# Shaping a nanobody against ribosome-binding factor A

The target is ribosome-binding factor A from Enterobacterales.

Target sequence: MVDYLYRQLKIANELKRQISNILQQNISDPRINKFITVTDLLILKDLSFAKIFIMLPYKEEISNNLKETIHYLNNTTGYIRYILKKRILLHNIPKLIFYPDFSLERGRYISNIIKNILKKNM

Starting nanobody, numbered sequentially along the chain: DVQLVESGGGLVQAGGSLRLSCAASGFTFELDYMYWGRQAPGKGREWVSGISATGSSTAYASSVKGRFTISRDNAKNTLYLQMNNLKPEDTALYYCAKIEVIPGDLEIYWGQGTQVTVSS

In silico complex, binder last:
């Protein structure tokens, strides 16, 4: 049981490191040509899913780009998993879902994203 | 089915304190970032605070920083907001929230809210 928890944390840390590298080295799209920071990676206990939390640099021009970046990354998870299979000795690579990280101090940027979501839900 | 149920609101004098709770169910709480928002009378809903899944990172709107503290208890599936030194401008309906990724978009799941009223 304790060894299981250490293994899960070790896997999460290695996936975070490798995914950060893949996003920096292997992802290039003119519409999202911005630095993507992986701020957290959380994996389910059965290793079936990993949630990857990301942020973009704070700028007025990129406040609406986070939605597009999340959409793009979630459509490229197959490619990312393919690269991970070559780099990580896991029997199965978890399915990947990218999420925005709103826990960092970026009030104006976060407020703009929330306003856009609230307009849709009206 | 995601459920978020806020509680702990009420009437309090300026300078007072309240602790809000949000009971969460229908998702894996310890794997989700959680947020507090609020809606003052006649205004739109605004972000107040956010917390990472483990609680290791927190953020606050400038208007509440230093007065409000977000926290979570993953064993109890509960999100908290400790509100100190309350001001009349903090009067609002307070909501907890989580963000969900759907094809091509982001959605916010909100609770029903708990009313906080701060008298001068």
């Amino acid at each position: 049981m304790v060894d299981y928890l250490y293994r899960q944390l070790k896997i999460a840390n290695e996936l975070k490191r490798q995914i950060s590298n893949i996003l920096q080295q292997n992802i290039s799209d003119p519409r999202i040509n911005k630095f993507i920071t992986v701020t957290d990676l959380l994996i389910l206990k059965d290793l079936s899913f990993a949630k990857i939390f990301i942020m973009l640099p704070y700028k007025e021009e990129i406040s609406n780009n986070l939605k597009e970046t999340i959409h793009y990354l979630n459509n490229t998870t197959g490619y990312i998993r393919y690269i991970l299979k070559k780099r990580i000795l896991l029997h199965n690579i978890p399915k990947l879902i990218f999420y925005p990280d709103f826990s960092l101090e970026r009030g104006r940027y976060i407020s703009n994203i929330i306003k856009n979501i609230l307009k849709k839900n009206m | 089915d995601v459920q978020l149920v806020e509680s702990g609101g009420g009437l309090v004098q300026a300078g007072g304190s309240l602790r809000l709770s949000c009971a969460a169910s229908g998702f894996t709480f310890e794997l989700d970032y959680m947020y507090w928002g609020r809606q003052a009378p006649g205004k739109g809903r605004e972000w107040v605070s956010g917390i990472s899944a483990t609680g290791s990172s927190t953020a606050y709107a400038s208007s509440v920083k230093g007065r409000f503290t977000i926290s979570r208890d993953n064993a109890k599936n509960t999100l908290y907001l400790q509100m100190n030194n309350l001001k009349p401008e903090d009067t609002a309906l307070y909501y907890c929230a989580k963000i969900e990724v759907i094809p091509g978009d982001l959605e916010i799941y909100w609770g029903q809210g708990t009313q906080v009223t701060v008298s001068s």

All structures and all shifts in binding described here are computed predictions, and none has been checked by experiment.

## CDR1 beside the target's Phe102

The first round changes the binder's tyrosine 35 to valine, and predicted binding is weaker. In the starting design, this CDR1 tyrosine rests against the target's Phe102 and forms a hydrogen bond with its backbone. The valine variant cannot be placed reliably on the target, so its contacts are unknown, but such a short, nonpolar side chain probably cannot do the same work.

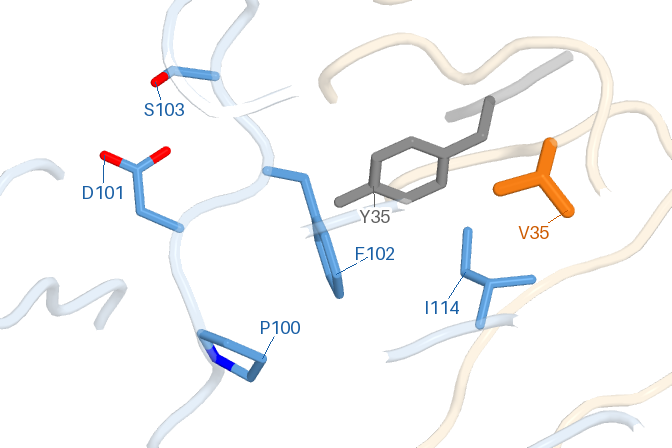
Tyrosine 35 to valine near the target's Phe102 and Ser103, with the old side chain in gray, the new one in orange and target residues in blue. The close-ups each come from a single predicted structure, whose polar contacts are dashed; some don't hold up in repeat predictions, and the text doesn't count them.

The next round takes tyrosine 35 to phenylalanine. Computed binding goes down, again without a dependable model of the complex. Phenylalanine keeps the ring and lacks only the hydroxyl, which suggests that the hydrogen bond to the target's backbone matters in its own right. The starting sequence remains the working design.

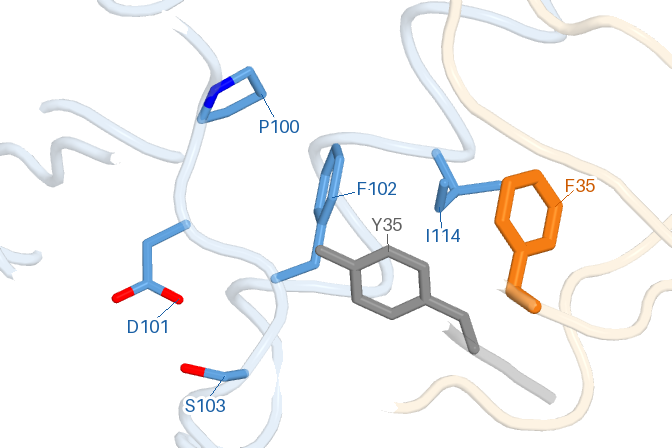
Tyrosine 35 to phenylalanine, beside the target's Asp101, Phe102 and Ser103.

## CDR3 and CDR1 along the target's helices and loop

Changing leucine 106 to phenylalanine in CDR3 gives what is expected to be a stronger binder. Leucine touches the target's Lys67, Pro100 and Ile117. Phenylalanine keeps these partners, adds Leu66, Ile70 and Phe102, and makes a backbone hydrogen bond with Lys67. The broad ring appears to fill this largely hydrophobic patch more completely. Elsewhere, the binder's Leu31 and Trp47 gain backbone hydrogen bonds with the target's Lys51 and Ser111, respectively. Phe106 joins the working design.

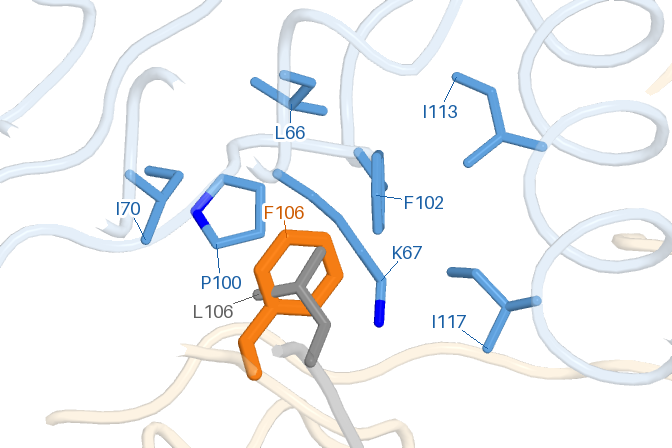
Leucine 106 to phenylalanine, among the target's Leu66, Lys67, Ile70, Pro100 and Phe102.

Round four pairs tyrosine 35 to leucine with phenylalanine 106 to valine, and predicted binding is much weaker. No trustworthy arrangement of the complex emerges. Both substitutions replace a ring that touches the target's Phe102 with a smaller aliphatic group, so either could contribute to the loss.

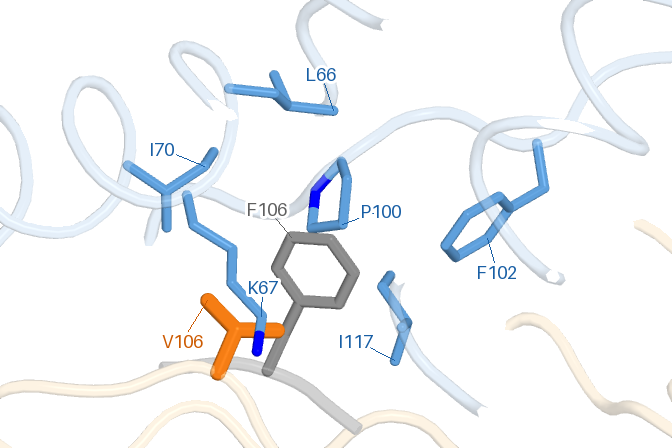
Phenylalanine 106 to valine, with the target's Leu66, Lys67, Ile70 and Pro100.

Further along CDR3, isoleucine 108 to tryptophan makes computed binding go up. Isoleucine lies against the target's Ile114 and Ile117, whereas tryptophan in this model leans on the target's Phe102. The binder also gives up contacts, including those from its Trp47 to the target's Ile114 and from its Phe106 to the target's Ile117. An aromatic pairing may be favorable, but the contacts alone do not explain the gain. Trp108 is carried forward.

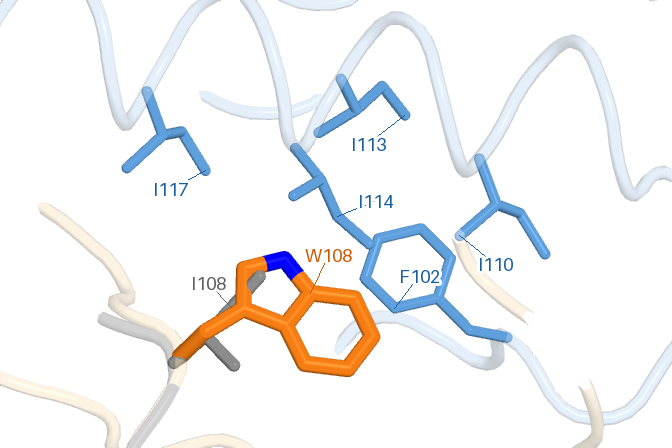
Isoleucine 108 to tryptophan, near the target's Phe102, Ile110, Ile114 and Ile117.

Round six combines tyrosine 35 to arginine with aspartate 105 to tyrosine. The result is expected to be a far weaker binder, and its position on the target is uncertain. The binder's Asp105 forms a salt bridge with the target's Lys67 that a neutral tyrosine cannot supply, while arginine would bring a charge next to the target's Phe102. Both are plausible costs, and neither substitution is kept.

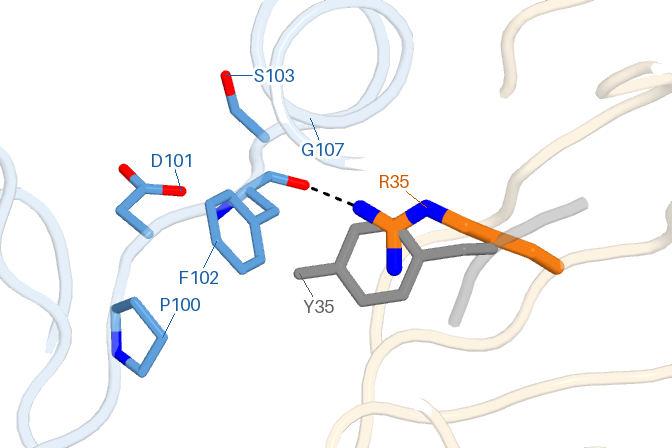
Tyrosine 35 to arginine, beside the target's Pro100, Asp101, Phe102 and Ser103.

## The target's Asp40 patch and the surface near Ile114

With tyrosine 33 to histidine in CDR1 and serine 52 to asparagine in CDR2, predicted binding is stronger. The binder's Tyr33 hydrogen bonds to the target's Asp40 and simply rests against Phe53, Asp101 and Ser103. His33 retains the Asp40 bond and the Phe53 contact, and now hydrogen bonds to Asp101 and Ser103 too. A compact ring whose nitrogens can donate or accept hydrogen bonds seems well suited to this polar, acidic patch.

The binder's Ser52 only grazes the target's Ser103, and Asn52 does little more, brushing Asp40 as well. The contacts therefore point toward histidine, although the paired change cannot assign the credit. Both substitutions enter the working design.

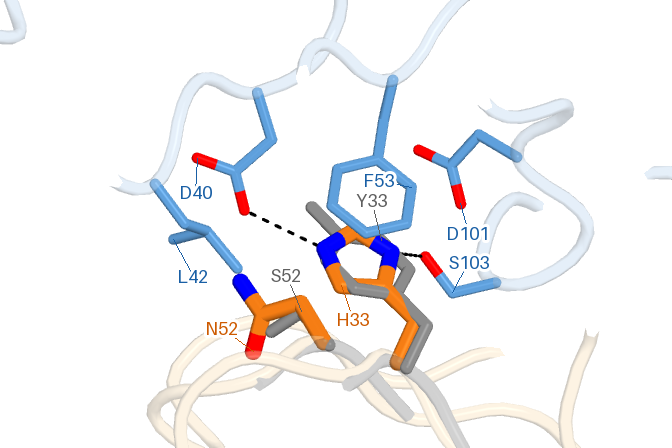
Tyrosine 33 to histidine and serine 52 to asparagine, with the target's Asp40, Phe53, Asp101 and Ser103.

Round eight makes histidine 33 to glutamine and tryptophan 108 to isoleucine, and computed binding falls. Glutamine still hydrogen bonds to the target's Asp101 and Ser103 but loses Asp40. In the model of the current working design, Trp108 spans the target's Phe102, Ile110, Ile114 and Ile117, of which isoleucine reaches only Ile114 and Ile117. The binder's Tyr35 also loses its bond to the target's backbone, so the cost may be spread across several places.

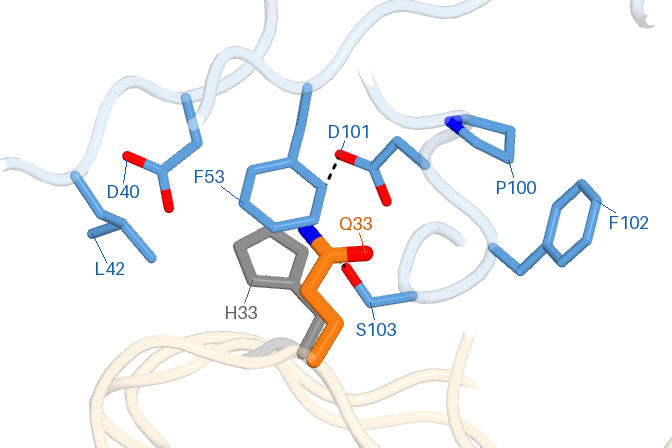
Histidine 33 to glutamine, near the target's Asp40, Phe53, Asp101 and Ser103.

Next come histidine 33 to tyrosine and tryptophan 108 to phenylalanine, which together weaken predicted binding. Tyrosine keeps the hydrogen bond to the target's Asp40 but not those to Asp101 and Ser103, and phenylalanine no longer reaches the target's Ile110. Having an aromatic ring at both positions is apparently not enough to match the working design, which keeps His33 and Trp108.

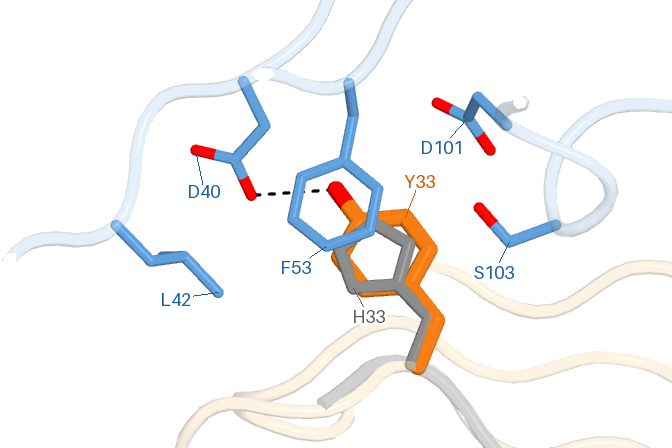
Histidine 33 to tyrosine, with the target's Asp40, Leu42, Phe53, Asp101 and Ser103.

## CDR2 near the target's Ser103, and CDR3 near its Lys67

Round ten changes isoleucine 51 to glutamine in CDR2, leaving predicted binding about the same. Either side chain only skims the target's Ser103, which probably explains why a switch from hydrophobic to polar matters so little. Ile51 stays.

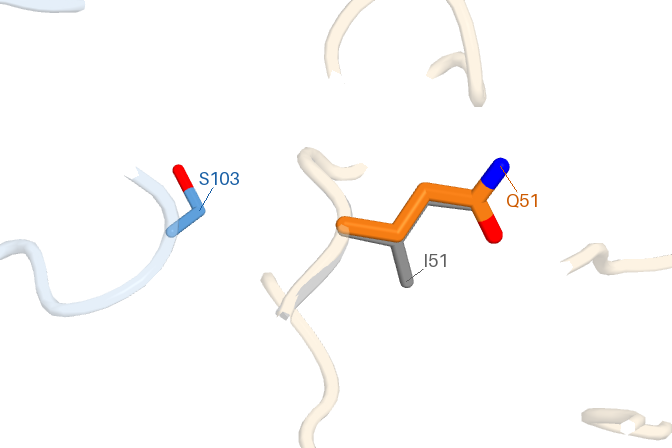
Isoleucine 51 to glutamine, beside the target's Ser103.

In CDR3, aspartate 105 to glutamate leaves computed binding essentially level. The longer acid preserves the salt bridge with the target's Lys67, though it no longer nestles against that residue. A new backbone hydrogen bond between the binder's Tyr60 and the target's Glu105 brings no evident benefit. Either acid seems to serve, and the working design retains aspartate.

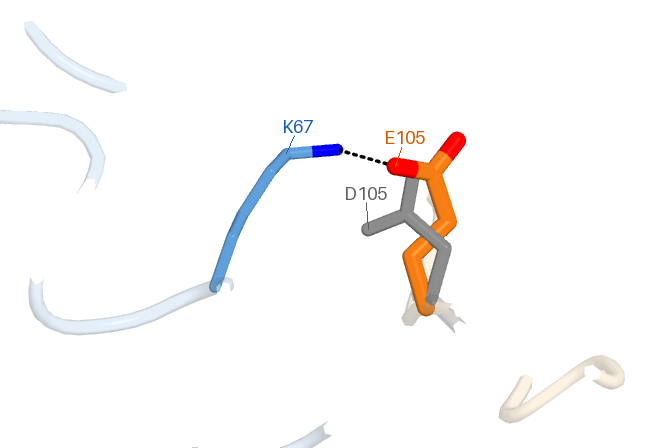
Aspartate 105 to glutamate, next to the target's Lys67.

At the neighboring position, phenylalanine 106 to glutamate makes predicted binding much weaker. Of the ring's contacts with the target's Leu66, Lys67, Ile70, Pro100 and Phe102, only Ile70 remains, and the backbone hydrogen bond is gone. A nearby lysine might seem to invite an acid, but no salt bridge appears. The likely lesson is that this patch rewards hydrophobic bulk and poorly accommodates a charge.

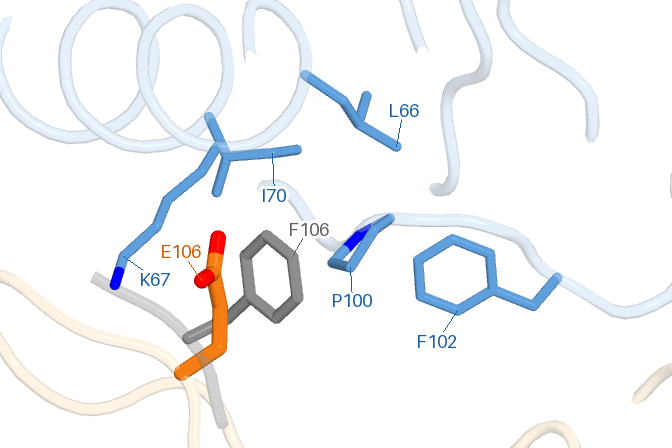
Phenylalanine 106 to glutamate, among the target's Leu66, Lys67, Ile70, Pro100 and Phe102.

## Across the three CDR loops

Round thirteen joins alanine 59 to isoleucine in CDR2 with glycine 104 to serine in CDR3, and predicted binding hardly moves. Ile59 adds the target's Ser103 to alanine's contacts with Leu104 and Glu105. The binder's Ser104 trades glycine's backbone hydrogen bond with the target's His71 for bonds with Asn74 and Asn75, while still touching His71.

Meanwhile, in the binder's framework, Trp47 loses its hydrogen bonds to the target's Phe102 and Ser111, and Lys65 loses its salt bridge with the target's Glu105. Gains and losses may cancel, and neither substitution is adopted.

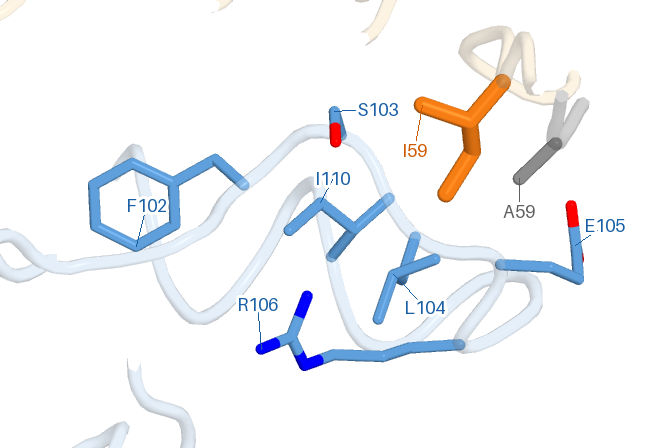
Alanine 59 to isoleucine, near the target's Ser103, Leu104 and Glu105.

Histidine 33 to arginine, together with tryptophan 108 to phenylalanine, sends computed binding sharply down. Arginine forms a salt bridge with the target's Asp101 but loses Asp40 and Ser103, and phenylalanine again misses the target's Ile110. Round nine has the same Phe108 with tyrosine at position 33 and loses less, so arginine appears to be the poorer fit. Complementary charge probably cannot make up for a side chain too long for the local hydrogen bonds.

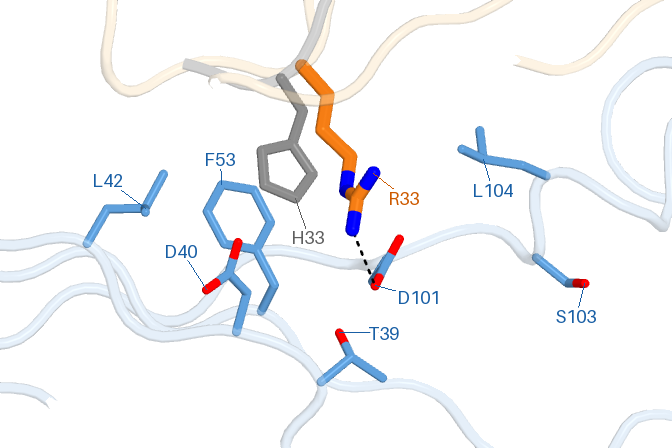
Histidine 33 to arginine, with the target's Asp40, Phe53, Asp101 and Ser103.

Round fifteen changes histidine 33 to valine and phenylalanine 106 to methionine, and the variant is expected to be a weaker binder. Valine touches only the target's Phe53 and makes none of histidine's hydrogen bonds. Methionine still meets the target's Lys67, Ile70 and Pro100, but loses Leu66, Phe102 and the backbone bond. Either loss could be responsible, and the working design is unchanged.

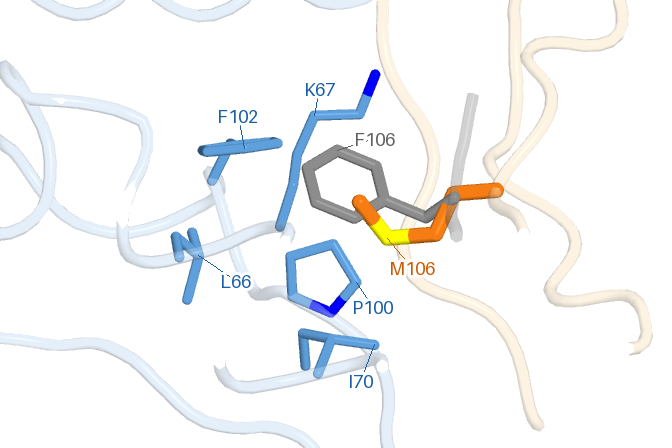
Phenylalanine 106 to methionine, among the target's Leu66, Lys67, Ile70, Pro100 and Phe102.

## The whole interface

The best design overall comes from round seven, and its predicted binding is much stronger than that of the start. It carries tyrosine 33 to histidine, serine 52 to asparagine, leucine 106 to phenylalanine and isoleucine 108 to tryptophan, and its interface is modelled with confidence.

Final sequence: DVQLVESGGGLVQAGGSLRLSCAASGFTFELDHMYWGRQAPGKGREWVSGINATGSSTAYASSVKGRFTISRDNAKNTLYLQMNNLKPEDTALYYCAKIEVIPGDFEWYWGQGTQVTVSS

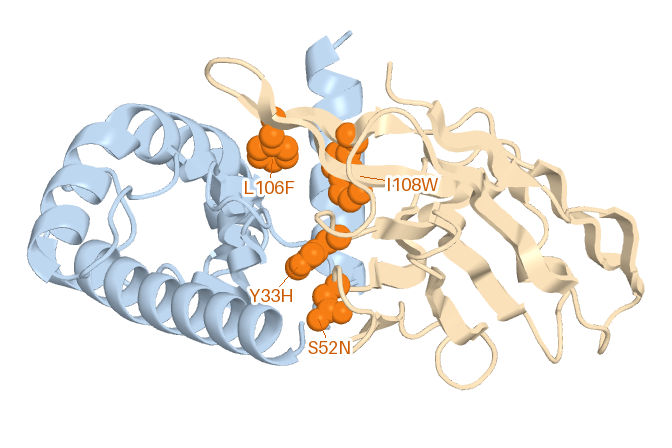
The final complex, with the target in pale blue, the binder in pale orange and the side chains that differ from the start as orange spheres.

The predictions favor precise hydrogen bonding from CDR1: tyrosine at position 35 for the backbone of the target's Phe102, and histidine at 33, tested alongside Asn52, for the target's Asp40, Asp101 and Ser103. In CDR3 they favor large aromatic side chains, with phenylalanine at 106 against the target's Leu66, Ile70 and Pro100, and tryptophan at 108 across its Phe102 and the nearby helical isoleucines. Either acid at binder position 105 pairs with the target's Lys67, while the substitutions tried at 51, 59 and 104 offer no net gain. The predictions argue against replacing the binder's Tyr35, putting arginine at 33 or glutamate at 106, and exchanging the CDR3 rings for smaller side chains.